Antibody substitutions against a YokE-like PH domain

A phenylalanine on a loop, next to a leucine, marks this site on the YokE-like PH domain-containing protein from Clostridia. The binder is an antibody Fv, numbered sequentially along each chain. All structures and binding effects here come from computation, and none has been measured in a laboratory.

Target: MAIKIYTENFPEKIMEKLFSNHVISQKDDILAVYVNTFLGHINDACIITPEKIIQWINKRNAVERKVLSFKKIKDITYEEKGLYGYINYHLSTKKTFVIKLNRQDGEKFYNLSRETWEKSEE

Starting antibody: VH: DVQLQESGPGLVKPSQSLSLTCTVTGYSDISNADQNWIRQFPGNKLEWMGYIDESGDTDYNPSLKSRISITRDTSKNQFFLQLNSVTTEDTATYYCAITIEYSQYWGQGTLVTVSA VL: DIVLTQSPTIMSVSPGEKVTLTCSASSSSEDGTMYWYQQKPGSSPKVWIYSTSNLMSGVPARFSGSGSGTSYSLTISSMEAEDAASYFCLQDDLGLWTFGGGTKLELK

Backbone model:
Amino acid sequence: MAIKIYTENFPEKIMEKLFSNHVISQKDDILAVYVNTFLGHINDACIITPEKIIQWINKRNAVERKVLSFKKIKDITYEEKGLYGYINYHLSTKKTFVIKLNRQDGEKFYNLSRETWEKSEE
Amino acid sequence: DVQLQESGPGLVKPSQSLSLTCTVTGYSDISNADQNWIRQFPGNKLEWMGYIDESGDTDYNPSLKSRISITRDTSKNQFFLQLNSVTTEDTATYYCAITIEYSQYWGQGTLVTVSA
Amino acid sequence: DIVLTQSPTIMSVSPGEKVTLTCSASSSSEDGTMYWYQQKPGSSPKVWIYSTSNLMSGVPARFSGSGSGTSYSLTISSMEAEDAASYFCLQDDLGLWTFGGGTKLELK
Repeated sequence: MAIKIYTENFPEKIMEKLFSNHVISQKDDILAVYVNTFLGHINDACIITPEKIIQWINKRNAVERKVLSFKKIKDITYEEKGLYGYINYHLSTKKTFVIKLNRQDGEKFYNLSRETWEKSEE
Repeated sequence: DVQLQESGPGLVKPSQSLSLTCTVTGYSDISNADQNWIRQFPGNKLEWMGYIDESGDTDYNPSLKSRISITRDTSKNQFFLQLNSVTTEDTATYYCAITIEYSQYWGQGTLVTVSA
Repeated sequence: DIVLTQSPTIMSVSPGEKVTLTCSASSSSEDGTMYWYQQKPGSSPKVWIYSTSNLMSGVPARFSGSGSGTSYSLTISSMEAEDAASYFCLQDDLGLWTFGGGTKLELK
């Protein structure tokens, strides 16, 4: 598997795949893209916009698009365990939305998520 | 578990079209996988031919793009290769493959000979 | 367009010896990701090593992969009879695959 995070110079092929699968639309302002691929197949993705986080799961028995509005987030925490970083989006409903990233890129994506969320609350 | 099987004519005449079917079993819906065709020439060289992805979009090897078409029928869990205007240089073993999650599954391959 | 060169085309190795197979890319790609395939006679190719250095499930620990830029290798620390096969490198560039020409590894 190949994990990539883009904050600029988004590859056209990645963005075209996300658009064609209705993960993003032209009205979305894209701040960051996380993709997890295997032989070019996107298994999952996460997108940061000014207003929301979009998660896409594209796996054998699960194709799912989840949208998490920053308005519903109470806190964002980050922890590292083994080879992975975990970003925990704590919701006002007491549920937690979790993104698992490789350890090297997890903190970068967490910081961007938190900075964007804090700005959205201003 | 997941099995792929190529089917189609083993002998095709030059200038005609080569048409192959890949049938997938042990997997409920190929529409969320990338579906690929690969061929292996005499002498063992491998060539990626193209794919159709989960959204139905295709991409092809630039060397083939003028004469290749990949399509699918997800209701039958099948996908197809058409290669037009074949020559003897298209003689190869043709494989179908799917990529999903963190796995890749290949068929056994079918030899297609292009000969007068 | 990228070309992957594998040399030699055939390599004969005695049991227990260290094996190093090489794959050279004509250019480097920021978005390209390297894989290795193993193929035994009568069978289809199988992904053996993914993302340069990670072993697929079931691959013996005597295998390793390394490389960066334009130079990549697959190493077997101690050759065993079951390792005799053809090995292909592959670059995946956002869904576009390029195979190397392959090296046939034989037991001497």

Each candidate is compared with the baseline, the best design so far. Antibody residues are marked heavy-chain or light-chain, and unmarked residues belong to the target.

Problem: What does light-chain D92H + W97F do?

Solution: Computed binding goes down sharply. Both original CDR-L3 residues lie against target Leu39, and they hydrogen-bond to the backbone of Gly40 and Leu39, respectively. The candidate cannot be placed reliably, so losing these bonds is only a plausible cause.

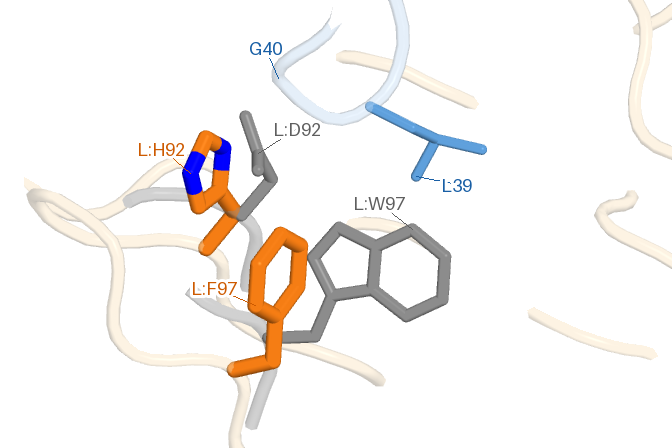
Light-chain D92H + W97F overlaid on the earlier pose near Leu39 and Gly40, with old side chains gray, new ones orange and target residues blue. These views use one predicted model apiece and draw its polar contacts as dashes; the description keeps to bonds found in a majority of the models.

Problem: How does heavy-chain E54H + I100V fare?

Solution: Predicted binding is stronger, and both substitutions are kept. In CDR-H2, histidine trades hydrogen bonds with Asn21 and Asn58 for packing against Val63. In CDR-H3, the smaller valine still meets Lys59 and Arg60. The new nonpolar contact may help, but neither substitution is tested alone.

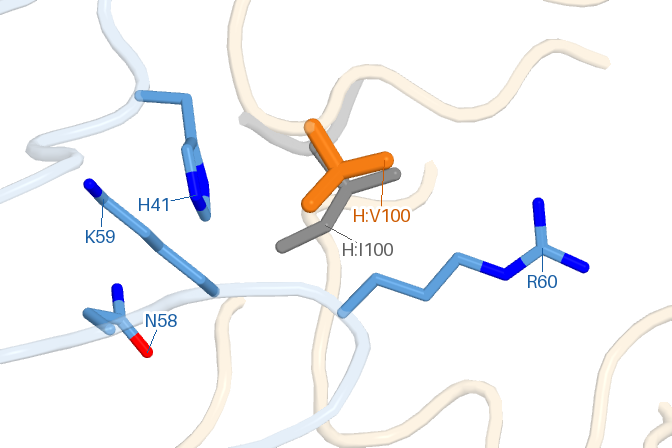
Heavy-chain I100V beside target His41, Lys59 and Arg60.

Problem: What follows from heavy-chain D57S + Y102E?

Solution: Computed binding goes up, making this the baseline. Heavy-chain position 57 only grazes Ser20, before and after. The CDR-H3 glutamate keeps the tyrosine's contact with Met1 but loses Phe38 and a hydrogen bond to Asn36. These contacts do not explain the gain.

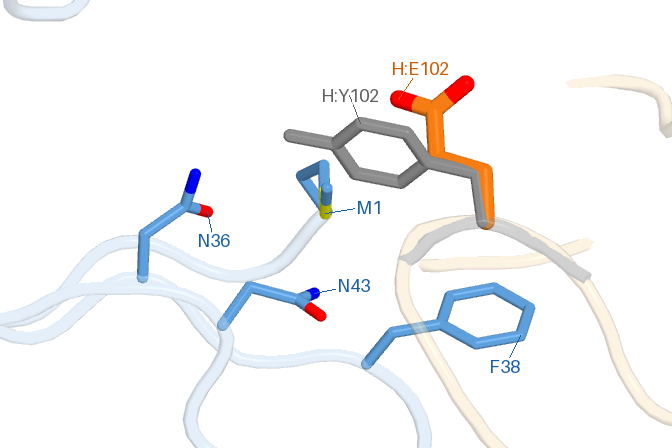
Heavy-chain Y102E with target Met1, Asn36 and Phe38.

Problem: What about heavy-chain Y27W + D34S + Y51W with light-chain L94K?

Solution: Predicted binding is stronger, and all four enter the baseline. Heavy-chain Trp51 replaces a hydrogen bond to Lys17 with packing across Lys17, Gly40 and His41, while heavy-chain Asp53 and Asp59 gain salt bridges to Lys17. Heavy-chain Trp27 retains Arg60, and heavy-chain Ser34 retains His41. Light-chain Lys94 keeps the leucine's packing but loses a backbone bond to Lys17. Surrounding Lys17 with a broad ring and acids may help, though no substitution is isolated.

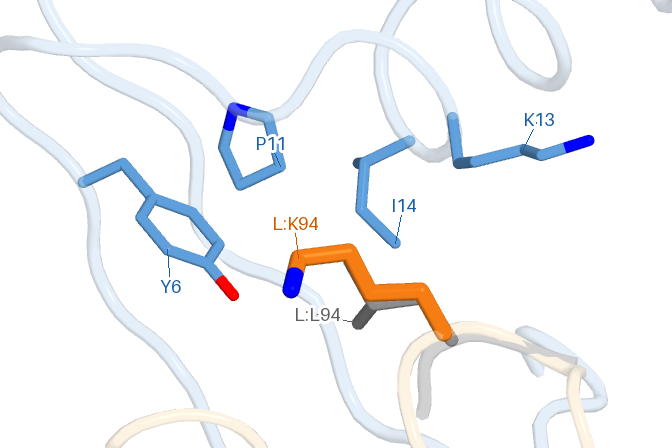
Light-chain L94K near target Pro11, Lys13 and Ile14.

Problem: How does heavy-chain D53Y + T99V compare?

Solution: Computed binding goes down. Tyrosine rests against Lys17 and Gly40, which heavy-chain Trp51 loses, and gives up the aspartate's Lys17 salt bridge and Asn21 hydrogen bond. Valine keeps Phe38 and Leu39 and adds His41. The new packing seems a poor exchange for the polar contacts.

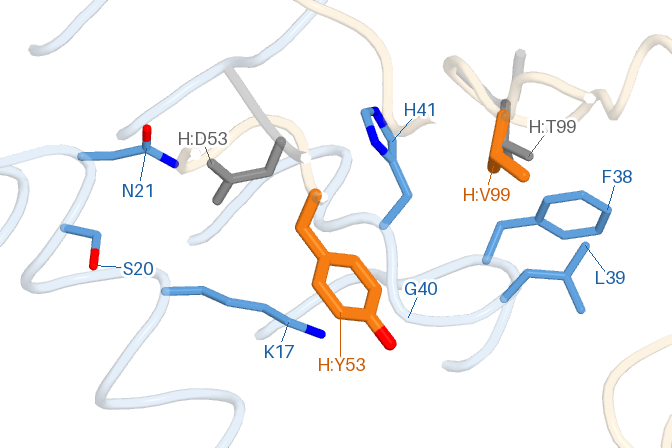
Heavy-chain D53Y + T99V among target Lys17, Asn21, Phe38 and His41.

Problem: What happens with heavy-chain N32D + W51N + S57K and light-chain Y50D?

Solution: Predicted binding is much weaker. Heavy-chain Asn51 loses the tryptophan's packing, and both salt bridges to Lys17 disappear, a likely cost. Heavy-chain Asp32 moves its hydrogen bond from the Arg60 backbone to that of Asn61, heavy-chain Lys57 meets Ser20, and light-chain Asp50 swaps Met1 packing for a bond to its backbone.

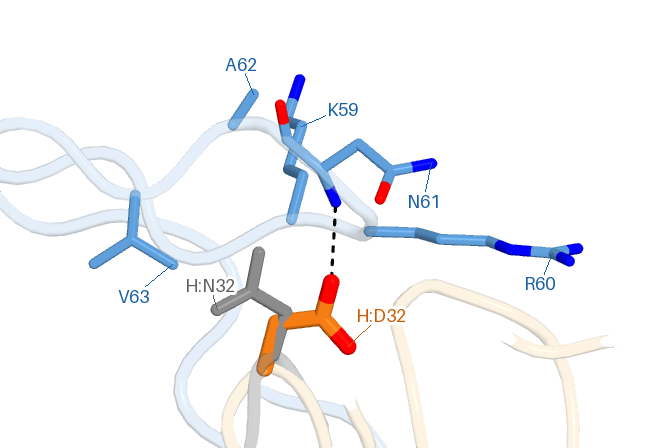
Heavy-chain N32D beside target Arg60, Asn61 and Val63.

Problem: What is the effect of heavy-chain H54W + light-chain S51Y?

Solution: Predicted binding is weaker. Tryptophan leaves Val63 for Lys17, His41, Ile42 and Trp56, and bonds to Asn21 as heavy-chain Asp53 lets go of it. Tyrosine exchanges a bond to the Met1 backbone for one to that of Thr37 and touches Phe38. The added bulk may disturb more useful contacts than it creates.

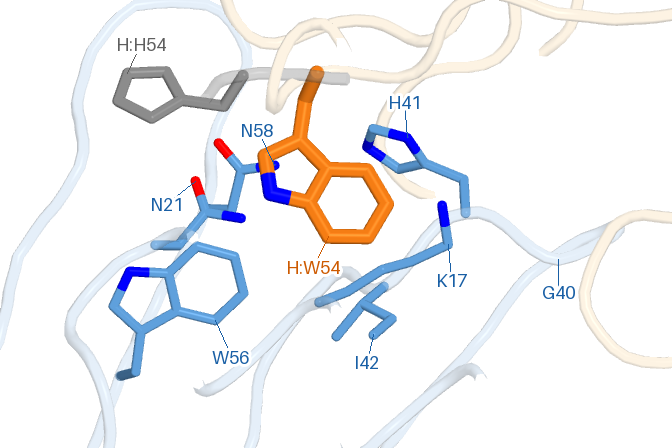
Heavy-chain H54W amid target Lys17, Asn21, His41 and Trp56.

Problem: How does heavy-chain W51E + light-chain T33F turn out?

Solution: Computed binding goes down steeply. Glutamate forms a salt bridge with Lys17, but the ring's packing vanishes and heavy-chain Asp53 loses Lys17 and Asn21. Phenylalanine keeps Ala2 and adds Lys4. The new acid may compete with its neighbour instead of reinforcing it.

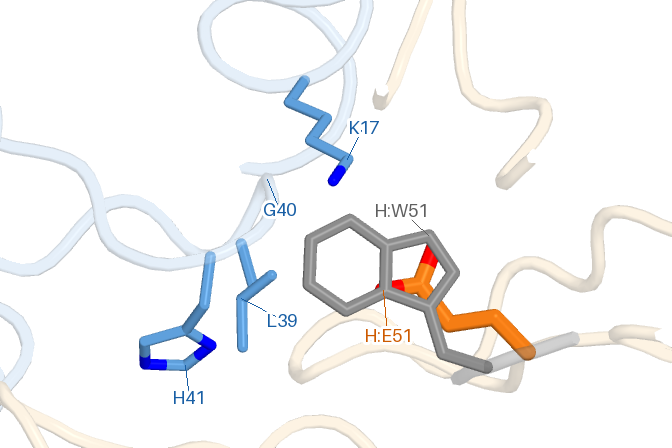
Heavy-chain W51E with target Lys17, Gly40 and His41.

Problem: What comes of heavy-chain D59P + E102D with light-chain T33R + Y50L?

Solution: Predicted binding is far weaker, and the antibody shifts position. Proline removes salt bridges to Lys13 and Lys17. Heavy-chain Asp102 and light-chain Leu50 both lose packing against Met1, while arginine adds a bond to the Ile3 backbone. Lost charge pairing and lost packing could both contribute.

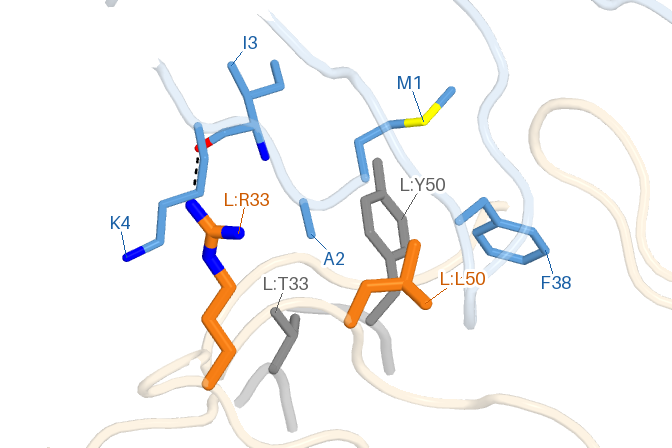
Light-chain T33R + Y50L near target Met1, Ala2, Ile3 and Phe38.

Problem: What does heavy-chain D53S + Y105G do?

Solution: Computed binding goes down greatly. The short, neutral serine holds neither Lys17 nor Asn21, and heavy-chain Asp59 also loses Lys17. The replaced tyrosine only brushes Arg60, although glycine might loosen CDR-H3.

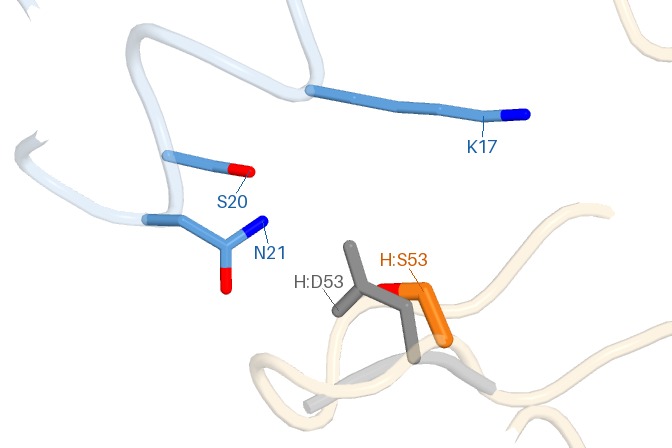
Heavy-chain D53S beside target Lys17, Ser20 and Asn21.

Problem: How does heavy-chain N32P with light-chain D31H + Y50R + L90R fare?

Solution: Predicted binding is much weaker, with no dependable model of the complex. In the baseline, heavy-chain Asn32 bonds to the Arg60 backbone, light-chain Asp31 bonds to Tyr6, light-chain Tyr50 covers Met1 and Phe38, and light-chain Leu90 skims Leu39. Proline cannot donate a hydrogen bond, and arginines probably suit the nonpolar patch poorly.

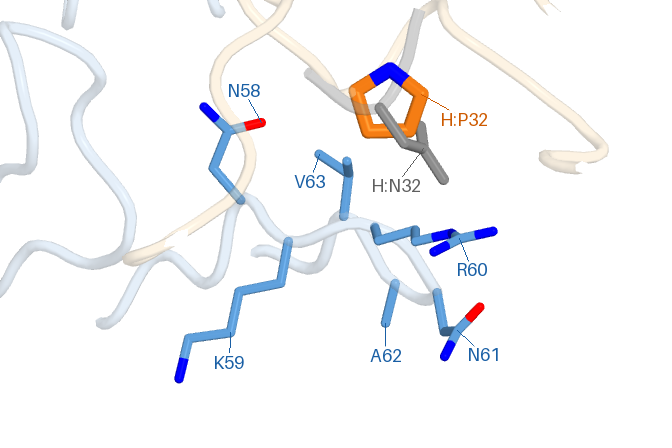
Heavy-chain N32P overlaid on the earlier pose near target Arg60 and Val63.

Problem: What follows from heavy-chain D53E + S103W?

Solution: Computed binding is about unchanged, and the baseline stays. Glutamate keeps the negative charge and the Asn21 hydrogen bond but lacks the Lys17 salt bridge, suggesting that this particular bridge is dispensable. Tryptophan, like the serine, hardly reaches Phe38.

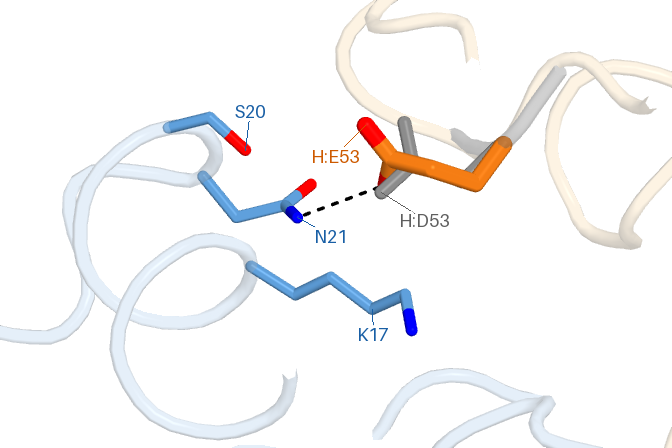
Heavy-chain D53E with target Lys17, Ser20 and Asn21.

Problem: What about heavy-chain S57G + E101N?

Solution: Computed binding goes down. Asparagine still bonds to Asn43 but loses the glutamate's contacts with Lys59 and the Arg60 backbone. Glycine removes only marginal contacts, so the shorter, neutral CDR-H3 side chain is the likelier cause.

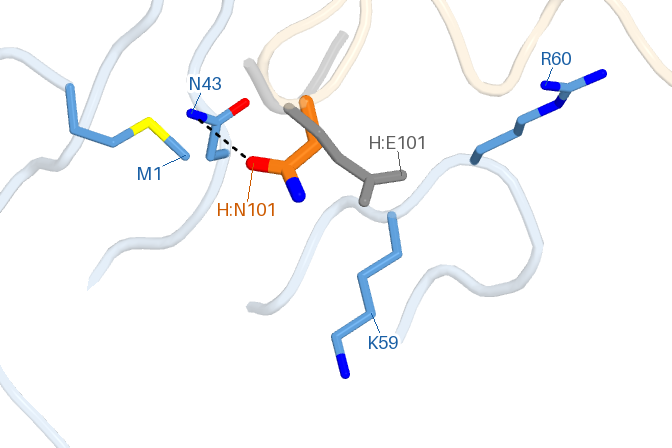
Heavy-chain E101N near target Asn43, Lys59 and Arg60.

Problem: How does heavy-chain S34N + S57R + Y105I with light-chain M56E compare?

Solution: Predicted binding is far weaker. Asparagine preserves the His41 contacts, isoleucine loses a faint touch on Arg60, and arginine gains a salt bridge to Glu16. However, glutamate abandons the methionine's packing against Phe38, heavy-chain Trp51 loses His41, and heavy-chain Asp53 loses Lys17. Together, the losses appear to outweigh the new bridge.

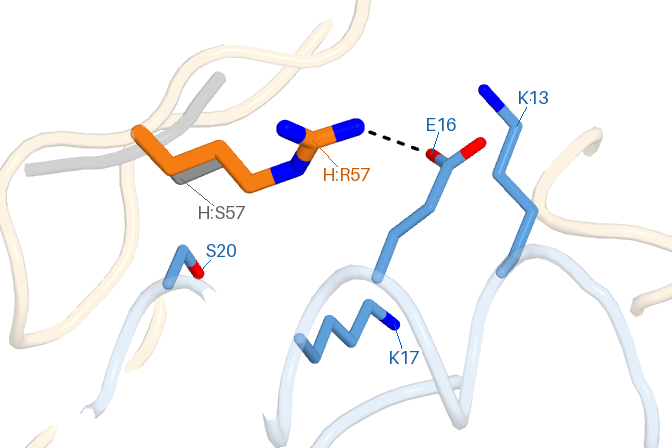
Heavy-chain S57R beside target Glu16 and Ser20.

Problem: What is the effect of heavy-chain D53N + D59L?

Solution: Computed binding goes down sharply, and the candidate's placement is uncertain. Between them, the original aspartates engage Lys13, Lys17 and Asn21. Neutralizing both probably removes much of the attraction to these helical lysines.

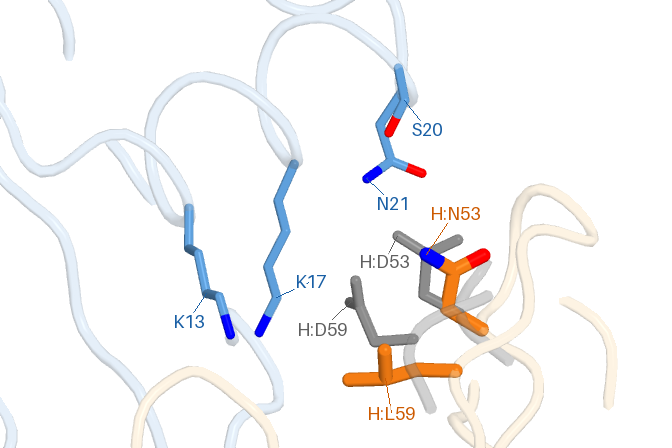
Heavy-chain D53N + D59L overlaid on the earlier pose near target Lys13, Lys17 and Asn21.

Problem: What happens with heavy-chain N32Y + S57Q and light-chain Y35V + M56F?

Solution: Predicted binding is much weaker. Heavy-chain Tyr32 spreads along Arg60 through Val63 but loses the bond to the Arg60 backbone. Light-chain Val35 still touches Leu39, without the tyrosine's hydrogen bond or Phe38 contact. Glutamine bonds to Ser20, and light-chain Phe56 retains Phe38. The lost bonds to target backbone may matter most.

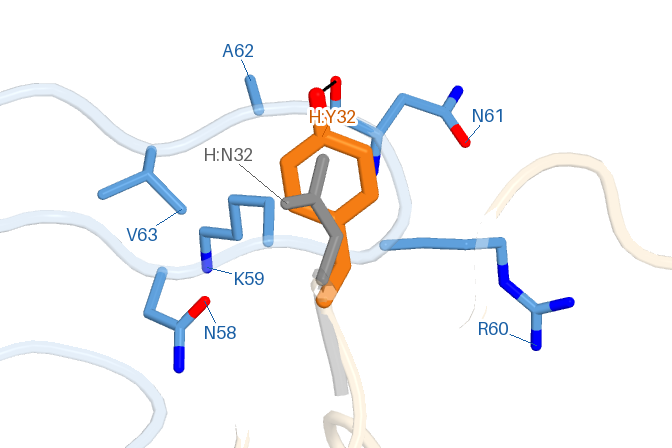
Heavy-chain N32Y along target Arg60, Asn61, Ala62 and Val63.

Problem: What comes of heavy-chain S55G + E101Q with light-chain G32K + Y35G?

Solution: Computed binding goes down by a wide margin. Heavy-chain Gly55 loses hydrogen bonds to Ser20 and Asn21, and light-chain Gly35 loses Phe38 and Leu39. Glutamine keeps only Lys59, and the new lysine finds no lasting partner. Stripping several patches at once probably explains the drop.

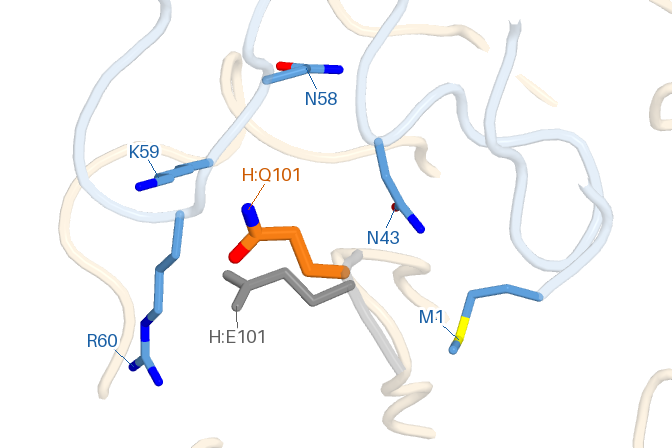
Heavy-chain E101Q with target Asn43, Lys59 and Arg60.

The best design carries heavy-chain Y27W + D34S + Y51W + E54H + D57S + I100V + Y102E and light-chain L94K. Its predicted binding is far stronger than the starting antibody's, and its interface is modelled with confidence.

Final antibody: VH: DVQLQESGPGLVKPSQSLSLTCTVTGWSDISNASQNWIRQFPGNKLEWMGWIDHSGSTDYNPSLKSRISITRDTSKNQFFLQLNSVTTEDTATYYCAITVEESQYWGQGTLVTVSA VL: DIVLTQSPTIMSVSPGEKVTLTCSASSSSEDGTMYWYQQKPGSSPKVWIYSTSNLMSGVPARFSGSGSGTSYSLTISSMEAEDAASYFCLQDDKGLWTFGGGTKLELK

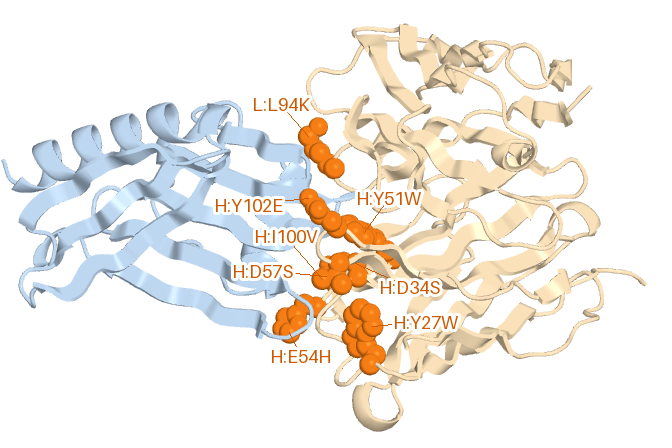
The whole final complex, with the target pale blue, the antibody pale orange and side chains that differ from the start as orange spheres.

What this target wants must be inferred from grouped substitutions. Facing Lys13, Lys17 and Asn21, the predictions favor tryptophan at heavy-chain 51, acids at heavy-chain 53 and 59, and a small hydrogen-bonding residue at heavy-chain 55. Along Lys59 through Val63, they favor heavy-chain Asn32, His54 and Glu101, with an aromatic ring at heavy-chain 27 and a compact nonpolar side chain at heavy-chain 100.

Around Phe38, Leu39 and Gly40, the predictions favor nonpolar packing from light-chain Tyr50 and Met56, together with light-chain Tyr35, Asp92 and Trp97, which both pack and bond to target backbone. They disfavor neutralizing heavy-chain 53 or 59, putting charges at light-chain 50 or 56, shrinking heavy-chain Trp51 or light-chain Tyr35, and adding bulk that costs heavy-chain 53 its hydrogen bond to Asn21.